Shaping a Minibinder for an Aldehyde-Activating Protein

The target is an aldehyde-activating protein from Alphaproteobacteria, or possibly one domain of it.

Target sequence: MSQSETRGGGCLCGKIRYSVPSEPAGVVVCHCEDCQKQTASAFSLIAIYQQADVAVQGECSVFETTGASGSPVQRNFCGNCGSPIYSETHSGREAGLAFLKAGTLDDVSDLAPTAHFWVSSKQPWVQLPEGAVAIPKE

The starting design is a helical minibinder of 69 residues: QSAAEIKRSYDLLKLQIKRFAKRNPGVEENDATKAEQEEIIKEFVRDHPEFTEEEAEFALILHLAKLAQ

The predicted pose of the binder on its target:
Amino acid sequence: MSQSETRGGGCLCGKIRYSVPSEPAGVVVCHCEDCQKQTASAFSLIAIYQQADVAVQGECSVFETTGASGSPVQRNFCGNCGSPIYSETHSGREAGLAFLKAGTLDDVSDLAPTAHFWVSSKQPWVQLPEGAVAIPKE
Amino acid sequence: QSAAEIKRSYDLLKLQIKRFAKRNPGVEENDATKAEQEEIIKEFVRDHPEFTEEEAEFALILHLAKLAQ
């Protein structure tokens, strides 16, 4: 079977579209309270890429916050429909990693998470897969 | 790789990043360019040869992803 070299996604309204490599560097779930609020869900599903490999069409709005480490996190979202798209920890240097909200991918069915973060904040009714890598907290 | 092995490499990688940032002015512990990622992985495997480059990379991206939340 062959596999596409890229995959696409975008916001709810279609004003933001992007293309990324078919294979992310990793797929994780974050259970922290900030992720719950930002995604309006019990957790955030994140596909990790090198920022240079993320090709975005359209203009995201940016909300800058201070992450758990005390450093800035730029949270990119669609200003028209509110969809969160990706975050990065840009420091004014060359591009590093980008943290895509995987629910905005057109097809995420093959991107099962391999690790869970901040499980101390996990909603009690969410069950982790058997044998999951769990990182408790902060 | 087992969950315990991933946790161990994750914990060791956090220390590796701290050392790397101390030696390299302008490097942040919570953000790594692709070139910095490659160098950190190389140093980690040198210092912890029980892990592969793929395992080191996984530990690194987990650490950076956790800090970006």
């Amino acid at each position: 079977m062959s596999q596409s070299e890229t995959r696409g996604g975008g916001c709810l309204c279609g004003k933001i579209r992007y293309s990324v490599p078919s294979e992310p560097a990793g797929v994780v779930v974050c259970h922290c309270e900030d992720c719950q609020k930002q995604t309006a869900s019990a957790f955030s599903l994140i596909a990790i890429y090198q920022q240079a490999d993320v090709a975005v069409q359209g203009e995201c709005s940016v909300f800058e916050t201070t992450g758990a480490s005390g450093s800035p996190v730029q949270r990119n979202f669609c200003g028209n429909c509110g969809s969160p798209i990706y975050s990065e920890t840009h420091s004014g240097r060359e591009a590093g990693l980008a943290f895509l909200k995987a629910g905005t991918l057109d097809d995420v069915s093959d991107l099962a998470p391999t690790a869970h973060f901040w499980v101390s904040s996990k909603q009690p009714w969410v069950q982790l897969p058997e044998g999951a890598v769990a990182i408790p907290k902060e | 790789q087992s969950a315990a092995e991933i946790k161990r490499s994750y914990d060791l990688l956090k220390l590796q990043i701290k050392r790397f940032a101390k030696r390299n002015p302008g490097v942040e512990e919570n953000d790594a360019t692709k070139a910095e990622q490659e160098e950190i992985i190389k140093e980690f495997v040198r210092d912890h040869p029980e892990f592969t480059e793929e395992e080191a990379e996984f530990a690194l991206i987990l650490h950076l992803a956790k800090l970006a939340q």

The site on the target centers on strands bearing the hydrophobic residues V28, I46, I48, L97, F99 and F117. Around them lie C30, C35 and R75, a polar patch with S69, S71 and S91, and a C-terminal tail that includes I135 and E138. Every structure and binding outcome here is a computer prediction, and none is a measurement. Each variant is made from, and compared with, the current lead, meaning the best design so far. Changes always refer to binder residues.

Q37, in the binder's second helix, hydrogen-bonds to target Q50 and rests against L97. Does Q37F tend to improve or spoil binding? It is predicted to spoil it badly. The variant cannot be placed reliably on the target, so its contacts are unknown. One plausible cost is that a phenyl ring cannot make the hydrogen bonds of an amide.

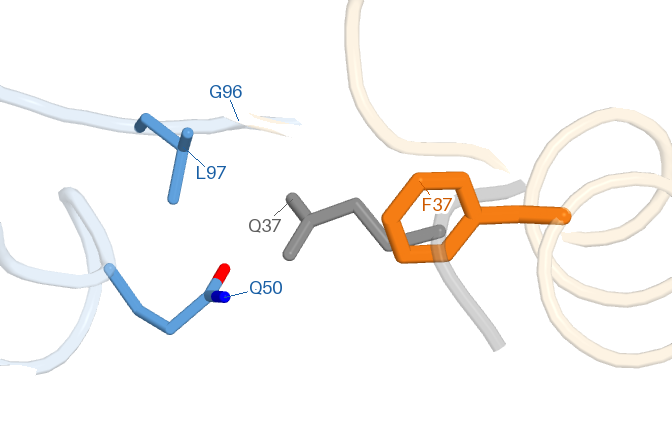
Q37F laid onto the earlier design's pose, with the old side chain gray, the new one orange, and target Q50, G96 and L97 blue. Dashes in these pictures mark polar contacts in a single prediction; the text goes by what most predictions agree on, which may be fewer bonds.

The binder's last residue, Q69, lies against target C30 and C35, and its backbone hydrogen-bonds to R75. Might Q69Y bind more poorly? Yes, poorer binding is expected. Tyrosine keeps the cysteine contacts and reaches target I46 and F99, but the R75 bond disappears, and binder N30 no longer packs against target S71. Fitting the ring may pull the end of the chain out of position.

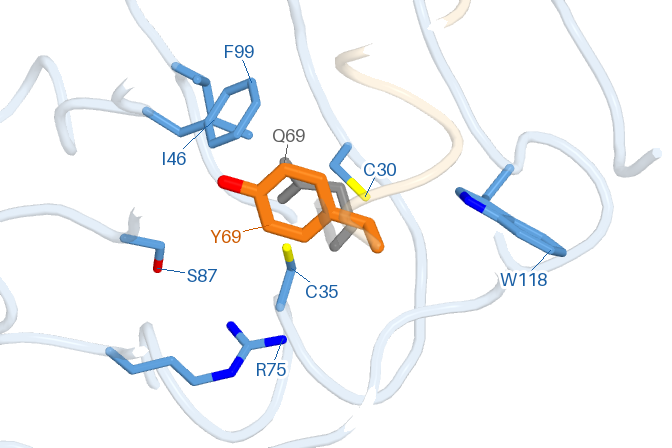
Q69Y among target C30, C35, I46, R75 and F99.

L64, in the binder's third helix, leans on target L97. Is L64W one to keep or toss? Either would do, since predicted binding is about the same, and leucine stays. Tryptophan adds contacts with target S91 and A95, while binder N30, D31 and T33 lose packing. The gain on the helix may be offset in that loop.

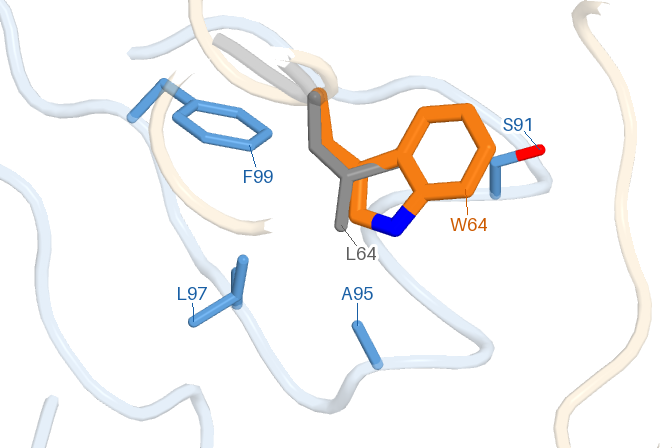
L64W beside target S91, A95, L97 and F99.

Binder loop residue D31 hydrogen-bonds to target T89 and S91 and forms a salt bridge with R93. In the third helix, A65 nestles against target I48, F99 and F117. With D31S+A65M, does the binder hold on any differently? Yes, its modelled hold weakens. Serine only grazes the target, while methionine extends to target V28 and I46, and binder Q69 leaves target C35. Lost polar bonds, crowding or both could be responsible.

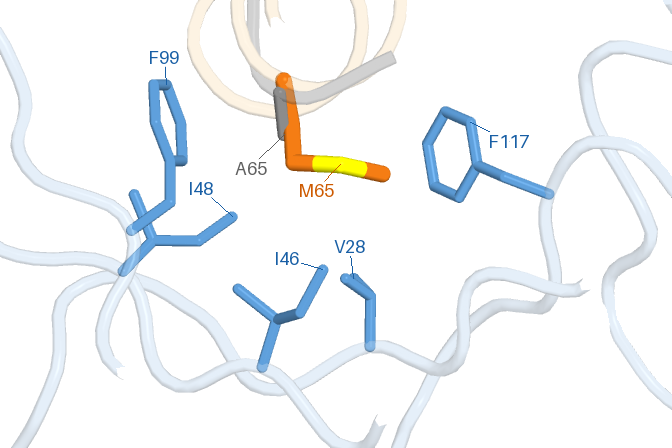
A65M with target V28, I46, I48, F99 and F117.

K66, in the binder's third helix, touches target F117, W118, I135, K137 and E138 and hydrogen-bonds to the K137 backbone. Does binding go down after K66R? No, it is predicted to stay level, and the change is not adopted. Arginine retains target F117, W118 and E138 but gives up I135 and K137, suggesting that those lysine contacts are dispensable.

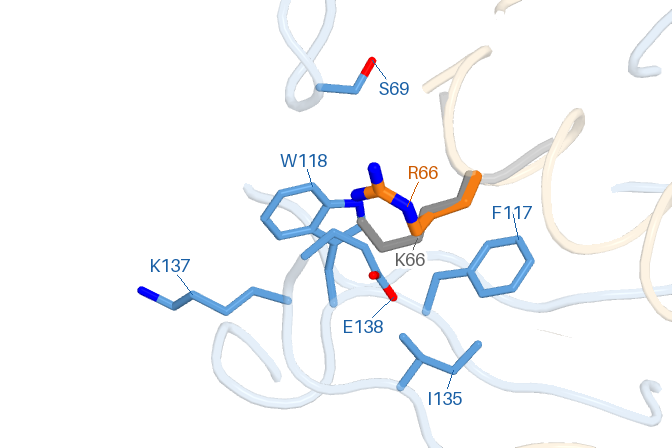
K66R near target F117, W118, I135, K137 and E138.

Binder loop residue E28 only brushes target S91 and R93, and H63 in the third helix has no lasting contact. Which way does binding move with E28D+H63R? Upward, by prediction, and this variant becomes the current lead. The shorter aspartate hydrogen-bonds to target S71, and arginine just reaches target E138, although binder N30, T33 and K34 lose some packing. The new bond may steady the loop, and a positive charge may suit the acidic end of the target, but neither change can be credited alone.

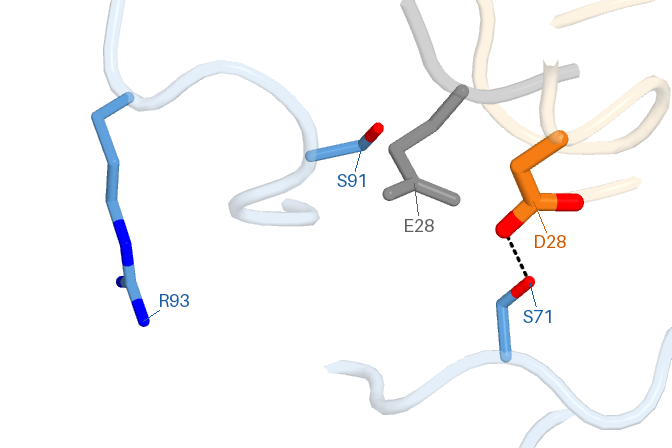
E28D with target S71, S91 and R93.

Binder D28 now has that hydrogen bond to target S71. Is D28Y likely to help or harm binding? The prediction is severe harm. No dependable bound arrangement emerges, so the cause is uncertain. A bulky ring may be unable to fit where a short carboxylate meets the serine hydroxyl.

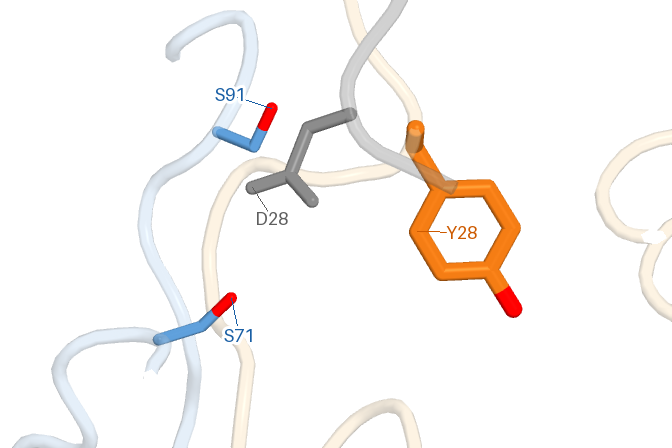
D28Y laid onto the earlier design's pose, beside target S71 and S91.

Binder A65 points its methyl group at target I48, F99 and F117. Should A65W be expected to bind less well? Yes, far weaker binding is predicted. Tryptophan reaches further, to target V28, C30 and I46, but binder L64 loses target L97, and binder Q69 loses both C35 and its bond to R75. The large ring probably displaces the helix, so a residue can touch more of the target while its neighbors fit worse.

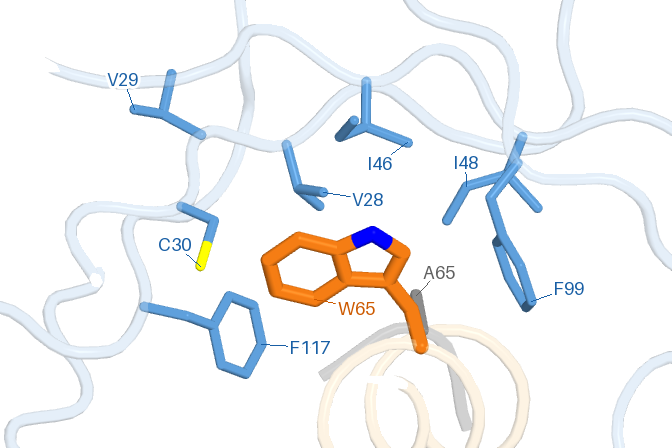
A65W among target V28, C30, I46, I48, F99 and F117.

F58, in the binder's third helix, sits against target T114. Is F58L worth keeping? It makes little difference to computed binding, so phenylalanine remains. Leucine only skims target A25 and T114, while binder T33, K34 and E36 pick up contacts with target E94, Q50 and R93, respectively. Either the ring contributes little or these gains compensate.

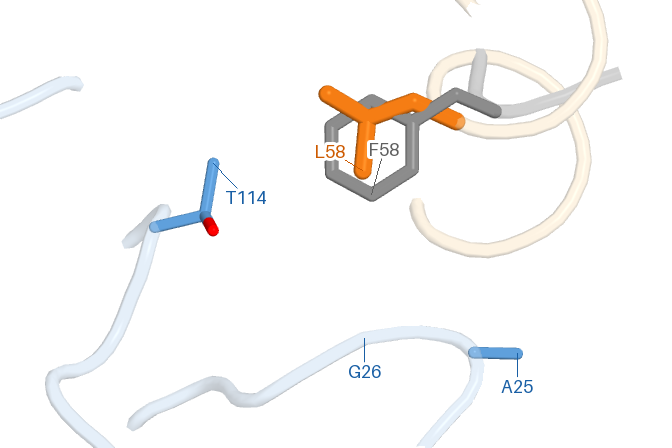
F58L beside target A25, G26 and T114.

Binder loop residue A32 makes no consistent contact with the target. If we swap in A32L, does the grip change? Yes, it is predicted to tighten, and the change joins the current lead. Leucine touches target S91 and E94 only lightly, but hydrogen bonds appear between the binder N30 backbone and target S71, and between binder R63 and the target E138 backbone. The benefit may be indirect, through the shape of the loop.

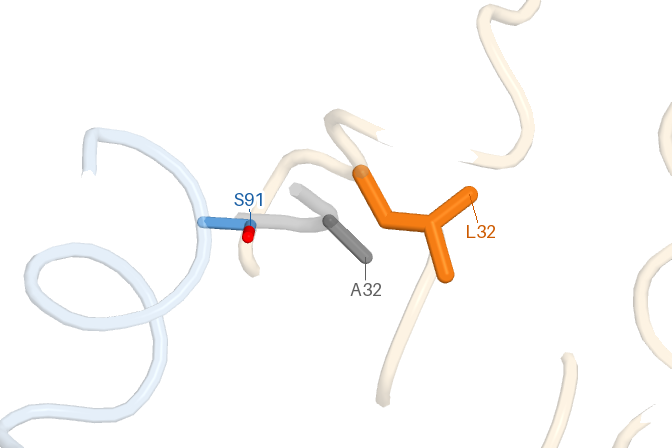
A32L next to target S91.

Binder K66 still stretches along target F117, W118, I135 and E138 and bonds to the K137 backbone. Does binding drop with K66A? No, predicted binding rises, and alanine is carried forward. It keeps contact with target F117 and E138, and binder Y10 now packs against both, though binder A65 loses F117. Removing the long side chain may let the first helix settle closer, which the equally bulky arginine would not allow.

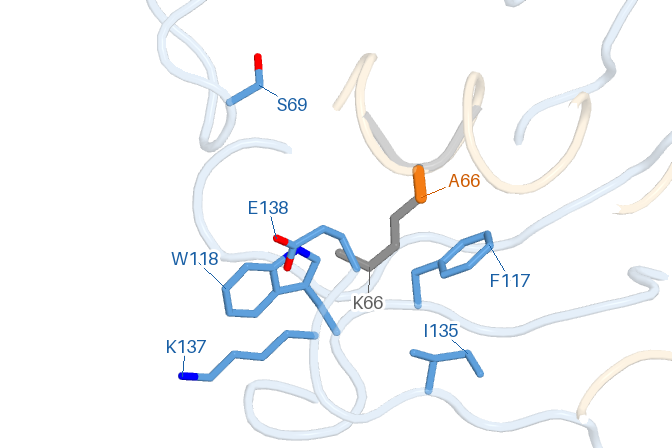
K66A with target F117, W118, I135, K137 and E138.

In the current lead, loop residue N30 makes only glancing contact with target S69, S71 and S91. Where does binding go with N30D? Nowhere much, as the prediction stays flat, and asparagine is retained. Aspartate settles against target S69. These uncharged serines seem to accept an amide or an acid of similar size.

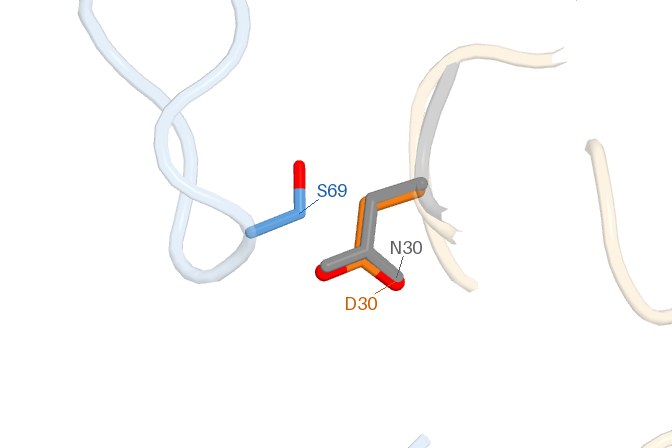
N30D beside target S69.

Y10, in the binder's first helix, covers target F117, I135 and E138, while L62 in the third lightly meets V28 and F117. Does Y10N+L62R improve binding or spoil it? Predicted binding suffers greatly. Asparagine scarcely reaches target F117 and I135, and arginine presses against V28 and F117. Despite some new contacts elsewhere, binder I6 and F58 leave target T114, and binder K14 loses its bond to the E138 backbone. Losing the ring and putting a charge on hydrophobic surface could both hurt.

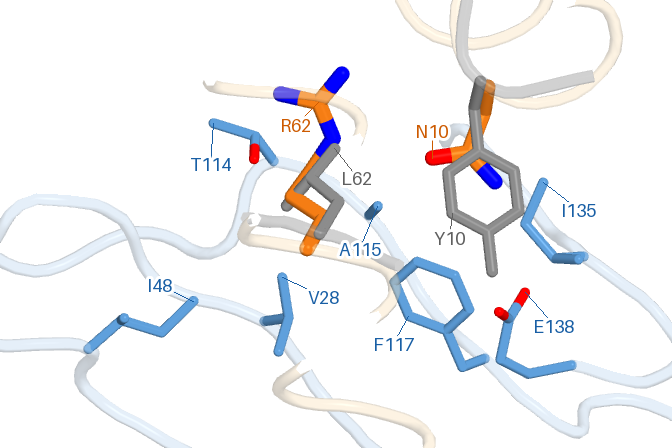
Y10N+L62R with target V28, T114, F117, I135 and E138.

Might Y10N alone, replacing the ring that lies on target F117, I135 and E138, bind more poorly? Yes, weaker binding is expected, though the drop is smaller than with the pair. Asparagine holds only target I135, probably because it is too short and polar to cover the patch. The comparison suggests that L62R adds harm of its own, at least alongside Y10N.

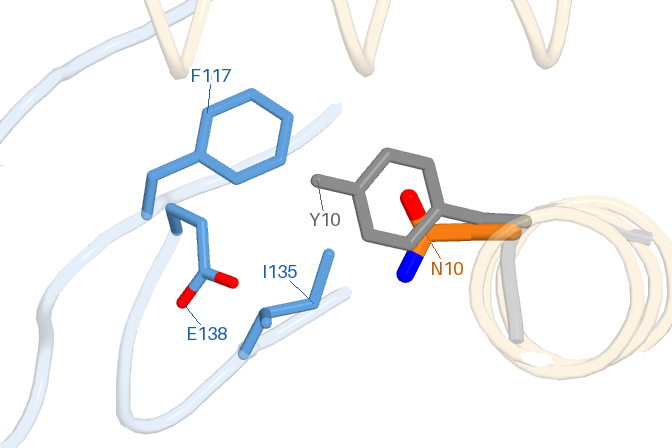
Y10N near target F117, I135 and E138.

I61, in the binder's third helix, contacts target I48 and L97. Keep I61D or toss it? Predicted binding is much the same either way, and isoleucine stays. Aspartate keeps target L97 and loses I48. A charge beside hydrophobic residues is usually costly, and the contacts do not explain this tolerance.

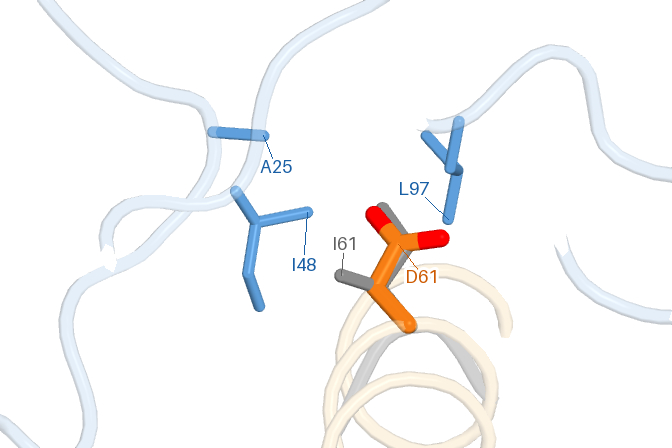
I61D with target A25, I48 and L97.

Binder Y10 remains against target F117, I135 and E138. Does the binder hold on differently with Y10L? Not really, in the prediction, so tyrosine is kept. Leucine packs against target F117 and I135, although binder K14 and R63 lose their bonds to the E138 backbone amid other shifts. Set beside Y10N, this suggests that hydrophobic coverage matters more here than an aromatic ring or a hydroxyl.

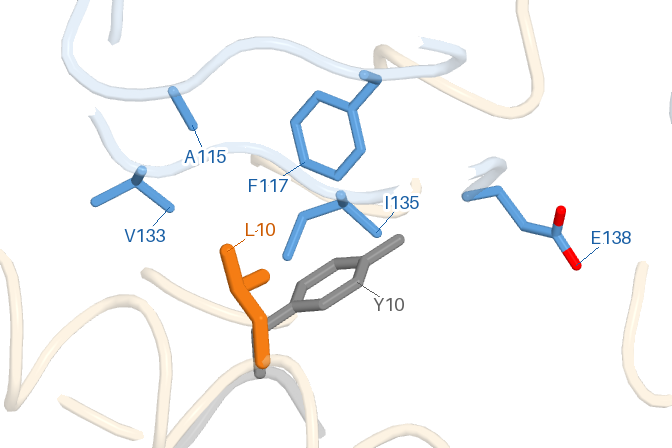
Y10L beside target F117, I135 and E138.

Binder L64 now rests on target S91 and L97. Does binding fall after L64F? Yes, it is predicted to fall. The ring adds target A95 and F99, but binder K34 loses its packing against target E94, and binder Q37 its bond to the S91 backbone. Since the larger tryptophan is tolerated in the starting design, size alone is an unlikely cause, and ring shape or the altered surroundings may matter.

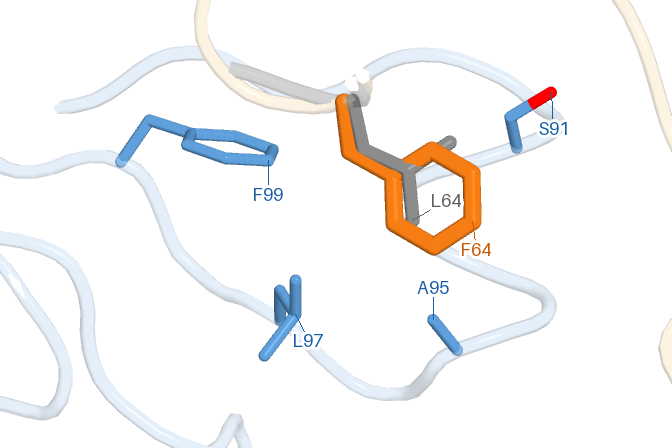
L64F among target S91, A95, L97 and F99.

Binder Q69 touches target C30, C35 and I46, with its backbone bonded to R75. In which direction does Q69M move binding? In neither, as computed binding holds steady, and glutamine remains. Methionine preserves those contacts and adds target F117, while binder K7 slips off target I135. Unlike tyrosine, a flexible, unbranched side chain apparently fits without disturbing the backbone bond.

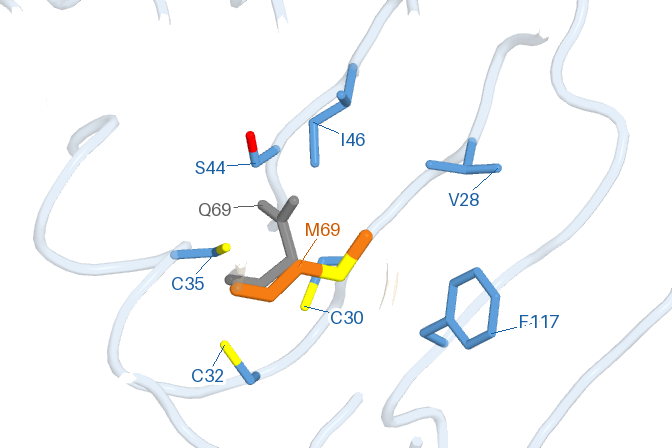
Q69M with target C30, C35, I46 and F117.

Binder Q37 hydrogen-bonds to the backbone of target S91, and binder R63 lies against target E138 and bonds to its backbone. Does Q37F+R63H tend to strengthen or weaken binding? It is predicted to weaken it. Phenylalanine meets target S91 and A95 without the hydrogen bond, and histidine finds no stable partner. Binder Y10 and K34 also lose packing, though binder K14 gains a salt bridge to target E138. The earlier Q37F result makes that change a suspect, but R63H may contribute too.

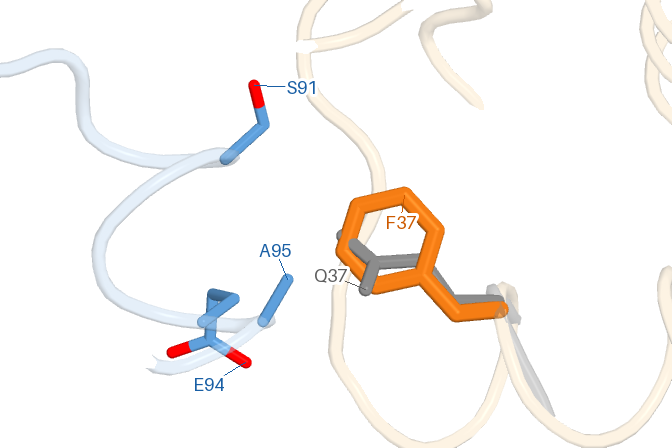
Q37F beside target S91, E94 and A95.

The best design overall carries E28D+A32L+H63R+K66A. It is predicted to bind far better than the starting design, and its interface is modelled with confidence.

Final sequence: QSAAEIKRSYDLLKLQIKRFAKRNPGVDENDLTKAEQEEIIKEFVRDHPEFTEEEAEFALILRLAALAQ

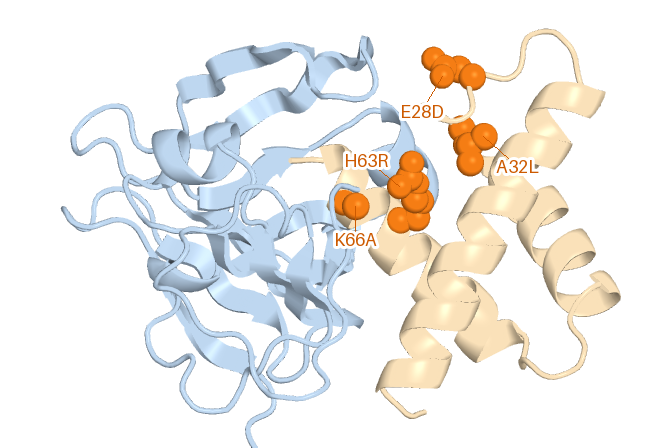
The whole final complex, with the target pale blue, the binder pale orange, and side chains that differ from the start as orange spheres.

The predictions favor a binder whose third helix lies close against the target's hydrophobic strands. That calls for alanine at binder position 65, facing target I48 and F99, and at 66, facing F117 and E138. Leucine suits position 64 against target L97, and a flexible glutamine or methionine at 69 reaches target C30 and C35 while preserving the backbone bond to R75. On the first helix, position 10 needs a sizable hydrophobic surface, from tyrosine or leucine, over target F117 and I135.

Around this core, the predictions favor a hydrogen-bonding glutamine at binder position 37, leucine at 32, and aspartate at 28 together with arginine at 63, although 28 and 32 make no firm contact in the final complex. Positions 30, 58 and 61 tolerate the replacements tried. They disfavor the aromatic residues tried at 28, 37, 65 and 69, phenylalanine at 64, asparagine at 10, the pair D31S+A65M and probably arginine at 62. At this site, added bulk appears to offer little when it costs other residues their fit.